# A nanobody against molybdenum cofactor biosynthesis protein D

The surface this nanobody covered was made of a short strand, the loop that followed it and a neighboring helical face, with small and nonpolar side chains lying between exposed glutamates. It belonged to molybdenum cofactor biosynthesis protein D from Methanomicrobiales.

Target sequence: MQIRVRAFARLREAIGGDLTLEVPRGATMAGLLAAVGEVSGEAHKALFGKNGELQGYVILMHNGRRVRRAEVETLALADGDEVALFPPVAGG

Starting nanobody (VHH): QLQLVESGGGLVQAGGSMRLSCAASRNIVAYDLGWHRQAPGKQRELVAKIGLLNTDYADSVKGRFTISRDNTKNTVYLQMNSLKVEDTAVYYCAAYLWALKREYWGQGTQVTVSS

Co-folded model of the target and the binder:
């Protein structure tokens, strides 16, 4: 199934813009983020800390709705879903 | 990048059992994982593969080998039972990234089955 990933502000620079990723059926938000982090060393560093945990400043949106950190491991994705990644408060 | 290190290989008598482990250097959630083997003078062949929802085995090992994974430990296992001399090979752990068609391979661990 295909998922569209959009990154904004400085996350866009690290990830290289918008991505369309092929993931297996049953993939969760956690699996998608792990795959995005494998795009490059810069992408991994922007999304994950040294301990492998998602950086605390990353804001996640799924089809226009904010995803809470507790939901990341269990939120199932569907074909055609859009995921957006934001840093907190981009200045003006 | 993802690094894989196999362990658990060695010498075992036919009919015996052995468990291989493959430690990954980071999170394996976004990967399908597999074990391959290469006997001397032969091409490398798939032994077992584990995806998100399914497993697959070569016919020659069905009922004898079991692949499993522990994502919390970033580790993949191959339990090998009822070993035969024909199972003698170097066993390689492999990871297949869902996106980007990237493959990662370990260095291999020798399994030798003696009669």
């Amino acid at each position: 199934m295909q998922i569209r990933v959009r990154a904004f502000a400085r996350l866009r620079e690290a990830i290289g813009g918008d991505l369309t990723l092929e993931v297996p059926r049953g993939a969760t938000m956690a699996g998608l983020l792990a795959a995005v982090g494998e795009v490059s060393g810069e992408a991994h560093k922007a999304l994950f800390g040294k301990n492998g945990e998602l950086q605390g400043y990353v804001i996640l949106m799924h089809n226009g709705r904010r995803v809470r950190r507790a939901e990341v491991e269990t939120l199932a994705l569907a074909d055609g879903d859009e995921v957006a990644l934001f840093p907190p408060v981009a200045g003006g | 990048q993802l690094q894989l290190v196999e362990s658990g290989g060695g010498l075992v008598q036919a009919g015996g059992s052995m468990r291989l482990s493959c430690a990954a250097s980071r999170n394996i959630v976004a990967y399908d994982l597999g074990w391959h083997r290469q006997a001397p003078g032969k091409q490398r062949e798939l032994v077992a593969k584990i995806g998100l929802l399914n497993t697959d085995y070569a016919d020659s090992v069905k009922g004898r080998f079991t692949i499993s994974r522990d994502n919390t430990k970033n580790t993949v296992y191959l339990q090998m039972n009822s070993l035969k001399v024909e199972d003698t090979a170097v066993y390689y752990c492999a990871a297949y990234l869902w996106a980007l068609k990237r493959e990662y391979w370990g260095q291999g661990t020798q399994v030798t089955v003696s009669s």

All structures and binding changes here came from a computational model judging predicted interfaces, and none was measured. Residues are numbered sequentially along each chain, not by an antibody scheme. Each candidate added one mutation to the baseline, the best design up to that point, within the binding loops CDR1, CDR2 or CDR3.

## The target's loop and the helix beside it

The first candidate had tyrosine in place of Leu52, a CDR2 residue that rested on the target's Pro24, Gly26 and Ala27. This variant lost predicted affinity and was dropped. No reliable pose emerged, so it is only an inference that the ring suited this loop less well than leucine.

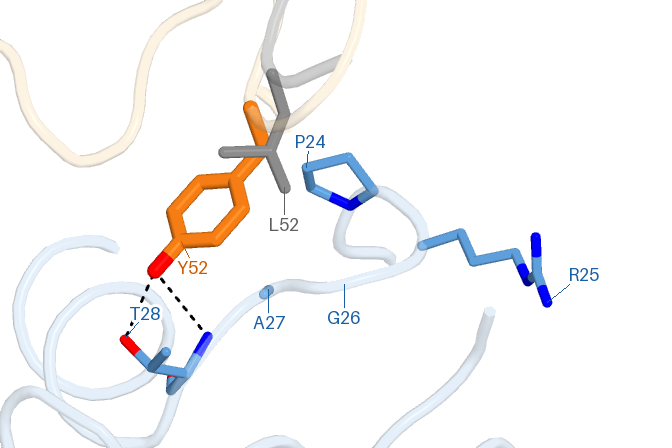
Tyrosine (orange) in place of the binder's Leu52 (gray), with target residues Pro24 through Thr28 in blue. Each close-up shows one of several predicted models, with close polar atoms joined by dashes; a bond that most other predictions lack is treated as absent in the text.

Next came leucine in place of Val29, which only grazed the target's Ala30 and Gly31 from CDR1. As I read the prediction, this was a gain for binding, and the candidate became the baseline. Leu29 packed against target Ala30, probably because its extra carbon spanned a gap that valine left open.

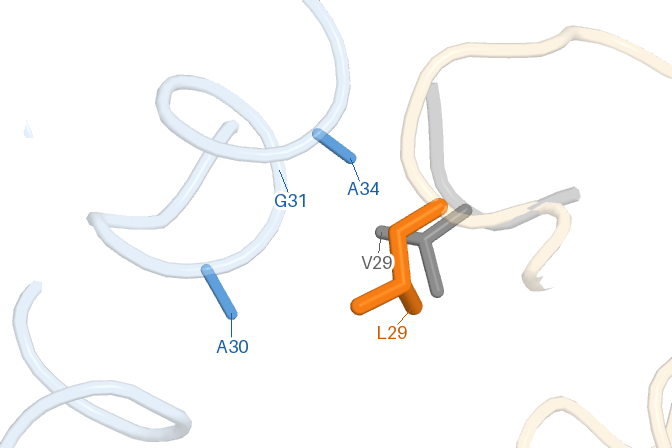
Leucine in place of Val29, with the target's Ala30, Gly31 and Ala34.

In CDR3, isoleucine was tried in place of Leu97, which lay against target Glu38. Judged against the baseline, it diminished predicted binding, so leucine stayed. Ile97 still touched Glu38, and the binder's Arg26, Leu100 and Arg102 gained contacts nearby, while its Leu52 left target Gly26. These shifts did not clearly explain the loss.

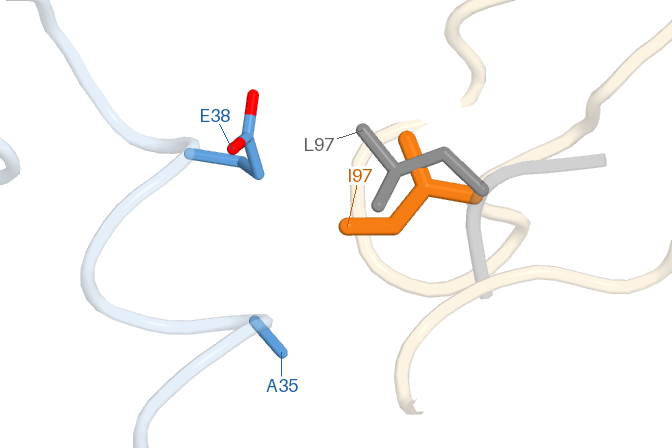
Isoleucine in place of Leu97, with the target's Ala35 and Glu38.

Another candidate had glycine in place of Tyr31, which both leaned on and hydrogen-bonded to target Glu38. The variant lost a great deal of predicted affinity and was discarded. The model could not place it with confidence. Glycine removed the ring and hydroxyl together, and may also have loosened CDR1.

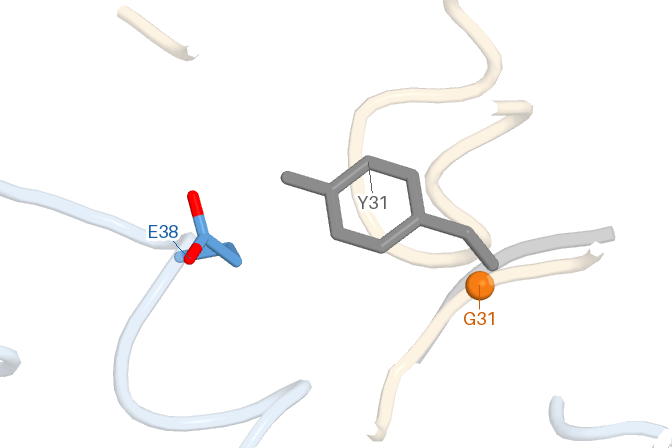
Glycine in place of Tyr31, with the target's Glu38.

Lysine then went in place of Leu29, the binder's contact with target Ala30. By the model's account, this was a large loss for binding, and leucine remained. Lys29 formed a salt bridge with target Glu73, and contacts elsewhere came and went. An exposed ion pair competes with water, and this one probably could not repay the lost nonpolar packing.

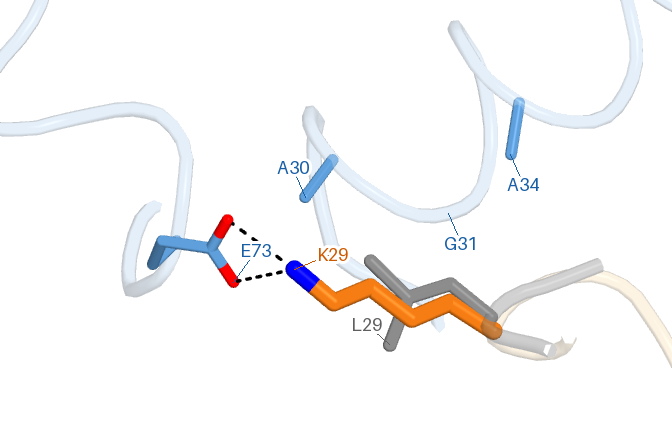
Lysine in place of Leu29, with the target's Ala30, Gly31, Ala34 and Glu73.

## CDR3 between strand and helix

Histidine was put in place of Ala99, which lightly brushed the target's Leu21, Glu22 and Ala35. Relative to the baseline, it conferred no real change in computed binding and was not adopted. His99 packed against Leu21 and Ala35 and hydrogen-bonded to the Ala35 backbone. The cost of stripping water from a polar ring may have canceled those additions.

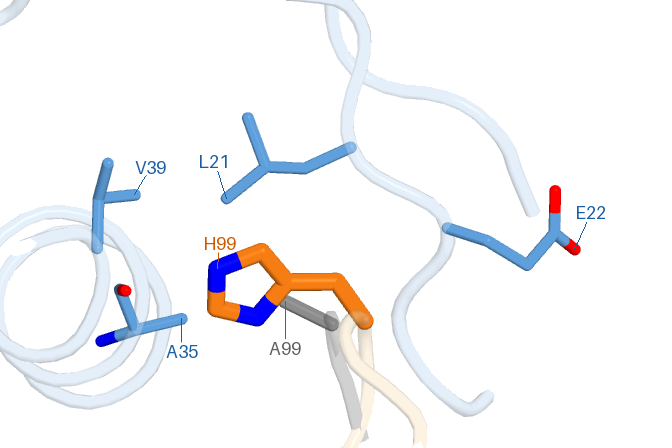
Histidine in place of Ala99, with the target's Leu21, Glu22, Ala35 and Val39.

Methionine in place of Leu100 changed a residue in only glancing contact with the target's Glu38 and Val39. The variant roughly kept its predicted affinity, and the baseline stood. Met100 merely skimmed Val39, suggesting that either nonpolar chain could serve at this loose edge.

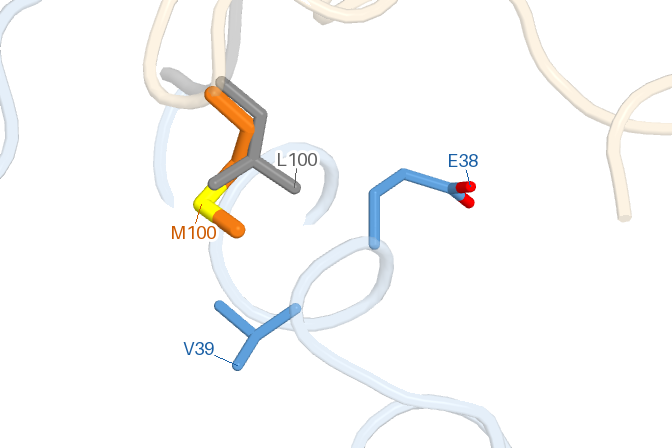
Methionine in place of Leu100, with the target's Glu38 and Val39.

The next mutation was histidine in place of Trp98, whose broad ring covered the target's Val23, Pro24, Ala27 and Gly31. I read the computed result as a gain for binding, and His98 joined Leu29 in the baseline. It packed against target Glu22 and Pro24, while binder Leu29 reached target Gly31 and binder Ala99 made a backbone-to-backbone hydrogen bond with Glu22. The smaller ring plausibly let CDR3 settle against the strand.

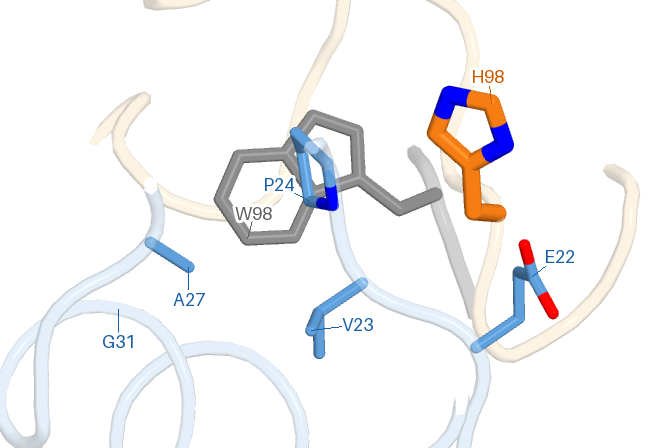
Histidine in place of Trp98, with the target's Glu22, Val23, Pro24, Ala27 and Gly31.

## Around the target's loop and the margins of the site

Tyrosine was tested in place of Leu29, which now sat against the target's Ala30 and Gly31. Compared with the new baseline, it sharply diminished predicted binding and was rejected. There was no trustworthy pose to inspect, but a rigid ring may have been too bulky where leucine fitted.

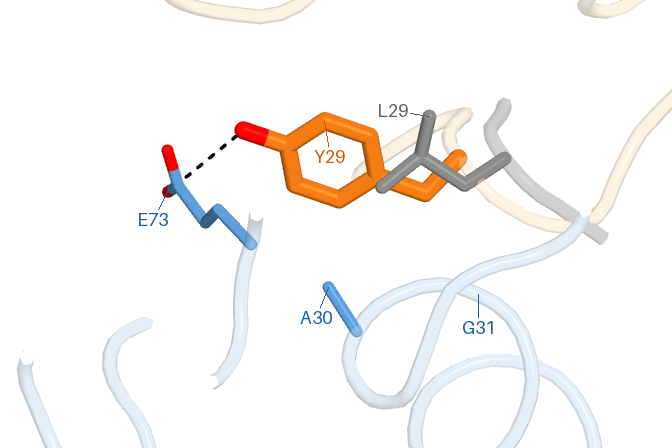
Tyrosine in place of Leu29, with the target's Ala30, Gly31 and Glu73.

In CDR2, glycine went in place of Leu53, which lay across the target's Arg25 and Gly26. This variant lost much of its predicted affinity and was set aside. Gly53 held no lasting contact, and the binder's Tyr31 and His98 lost some packing, although its Leu100 and Arg102 gained contacts with target Glu38. Leucine probably anchored this end of the interface.

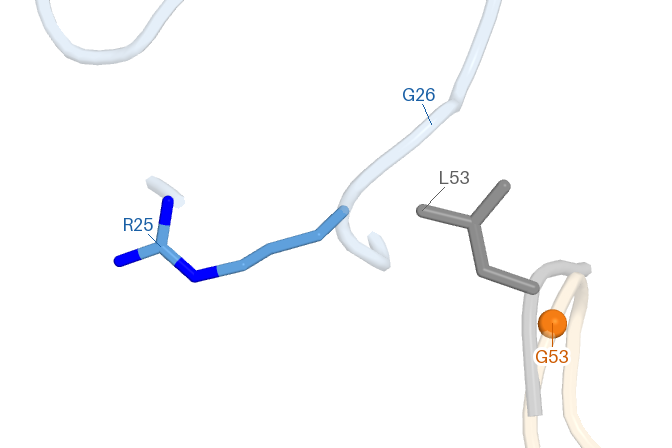
Glycine in place of Leu53, with the target's Arg25 and Gly26.

Leucine in place of Asp32 altered a CDR1 residue that scarcely reached target Pro24. The prediction amounted to a loss for binding, so aspartate stayed. Leu32 found no steady partner on the target, and the nanobody docked differently. Aspartate may have helped shape the binding loops.

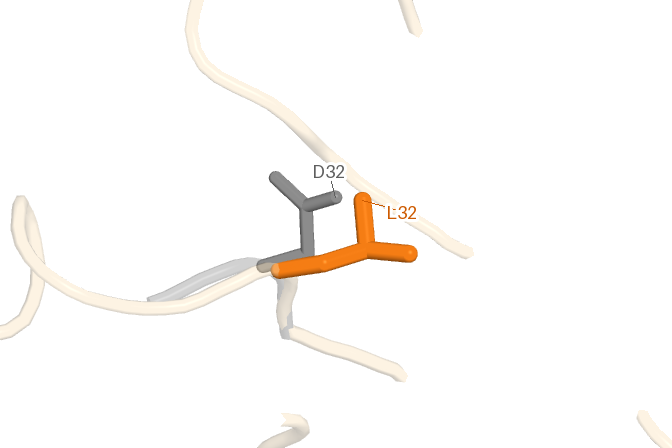
Leucine in place of Asp32, with the old binder laid onto the new pose and no target residue near enough to draw.

Glutamate was then put in place of Tyr96, a CDR3 residue with no persistent target contact. Against the baseline, it greatly weakened modelled binding and was not kept. No dependable pose was found, and direct contacts could not explain the loss. The ring may have supported the nanobody's own loops, or the added charge may have been repelled by the target's glutamates.

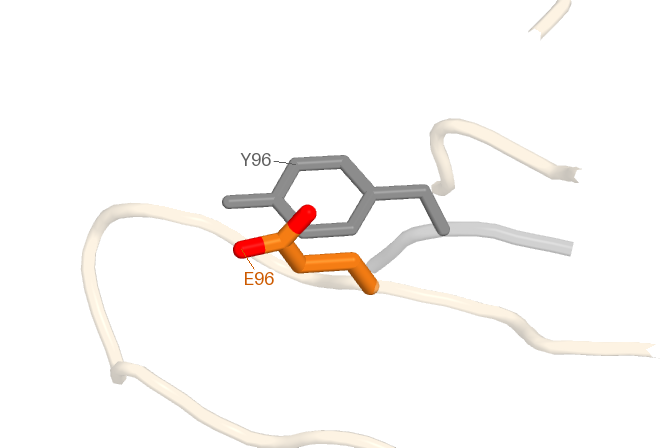
Glutamate in place of Tyr96, with no target residue near enough to draw.

Phenylalanine in place of Asn27 changed a CDR1 residue that just brushed target Ala34. The variant suffered a large drop in predicted affinity and was discarded. Its placement was uncertain. Asparagine often stabilizes turns, so a disturbed loop is one possible cause.

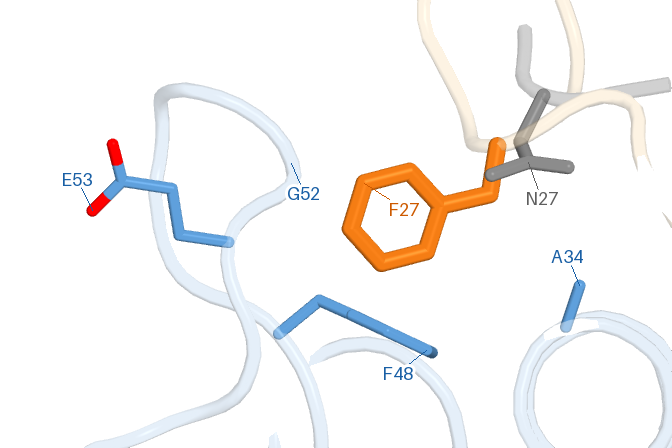
Phenylalanine in place of Asn27, with the target's Ala34, Phe48, Gly52 and Glu53.

Phenylalanine was also tried in place of Leu52, which in this baseline touched the target's Pro24 and Ala27. To my eye, the prediction was a heavy loss for binding, and leucine was retained. Phe52 lay on Gly26 and Ala27 but left Pro24, while the binder's Leu29 and Tyr31 lost packing on the helix. Together with the tyrosine result, this suggested that an aromatic ring here pushed the binder out of its fit.

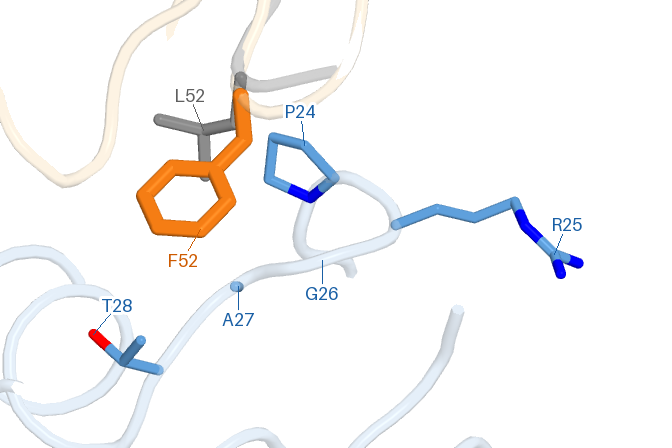
Phenylalanine in place of Leu52, with target residues Pro24 through Thr28.

## CDR1 on the helical face

One candidate carried phenylalanine in place of Tyr31, which still packed against target Glu38 and hydrogen-bonded to it. Judged against the baseline, it conferred much poorer predicted binding and was dropped. Phe31 kept the packing without the hydrogen bond. Elsewhere, binder His98 slipped off target Glu22, while binder Leu100 and Arg102 gained helix contacts. Since only the hydroxyl had been removed, its bond was probably important, which also fitted the glycine result.

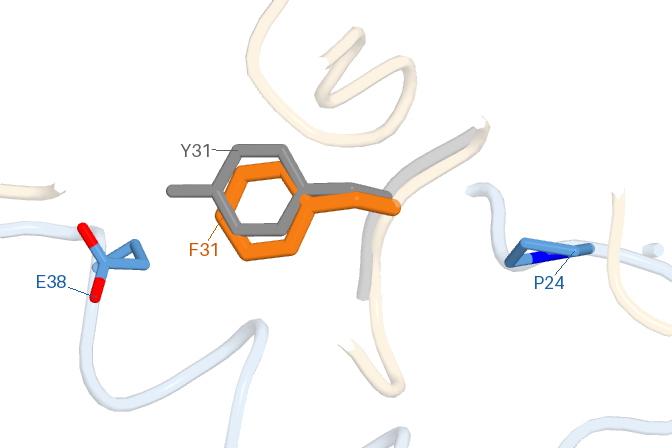
Phenylalanine in place of Tyr31, with the target's Pro24 and Glu38.

Tyrosine went in place of Arg26, which rested on the target's Glu38 and His44 and formed a salt bridge with that glutamate. The variant lost predicted affinity by a wide margin, so arginine stayed. The model settled on no convincing pose, perhaps because a neutral ring could not replace the charge pairing.

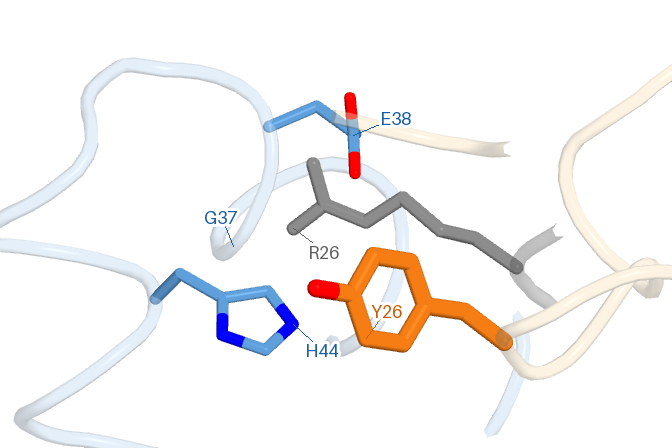
Tyrosine in place of Arg26, with the target's Gly37, Glu38 and His44.

Isoleucine was put in place of the binder's Ala30, whose methyl group nestled against the target's Ala34 and Ala35. I took the computed result as a large loss for binding, and the baseline was unchanged. The complex could not be modelled confidently. A branched side chain probably needed more room than this close approach allowed.

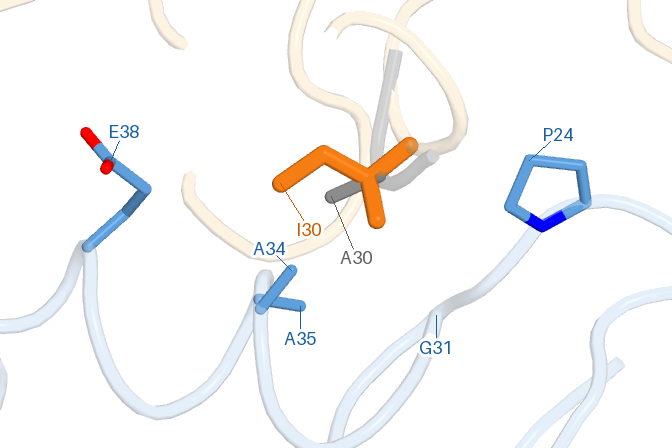
Isoleucine in place of the binder's Ala30, with the target's Pro24, Gly31, Ala34, Ala35 and Glu38.

## The whole interface

The best design carried leucine in place of Val29 and histidine in place of Trp98. It was predicted to bind far better than the starting nanobody, with moderate confidence in its modelled interface.

Final nanobody: QLQLVESGGGLVQAGGSMRLSCAASRNILAYDLGWHRQAPGKQRELVAKIGLLNTDYADSVKGRFTISRDNTKNTVYLQMNSLKVEDTAVYYCAAYLHALKREYWGQGTQVTVSS

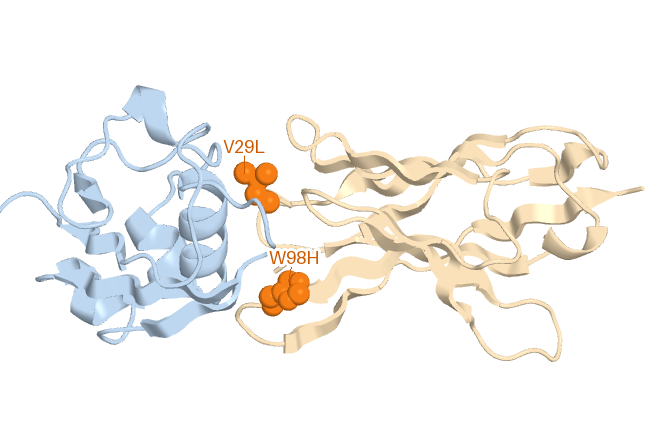
The final complex, with the target in pale blue, the binder in pale orange and the changed side chains, Leu29 and His98, as orange spheres.

The predictions favored a binder that met target Glu38 with a positive charge from Arg26, a hydroxyl-bearing ring from Tyr31 and packing from Leu97, where even isoleucine did worse. Along the helix, they favored a medium-sized aliphatic chain at binder position 29 and a small one at 30. Leucines at binder positions 52 and 53 covered the target's loop, while histidine was preferred to tryptophan at 98 and came with a backbone hydrogen bond to the strand. Binder positions 99 and 100 each tolerated the one alternative tried.

The predictions argued against aromatic rings at binder positions 26, 27, 29 and 52, lysine at 29, added bulk at 30, and removal of the Tyr31 hydroxyl or the Leu53 side chain. They also favored keeping the binder's Asn27, Asp32 and Tyr96, although these residues made little or no contact with the target.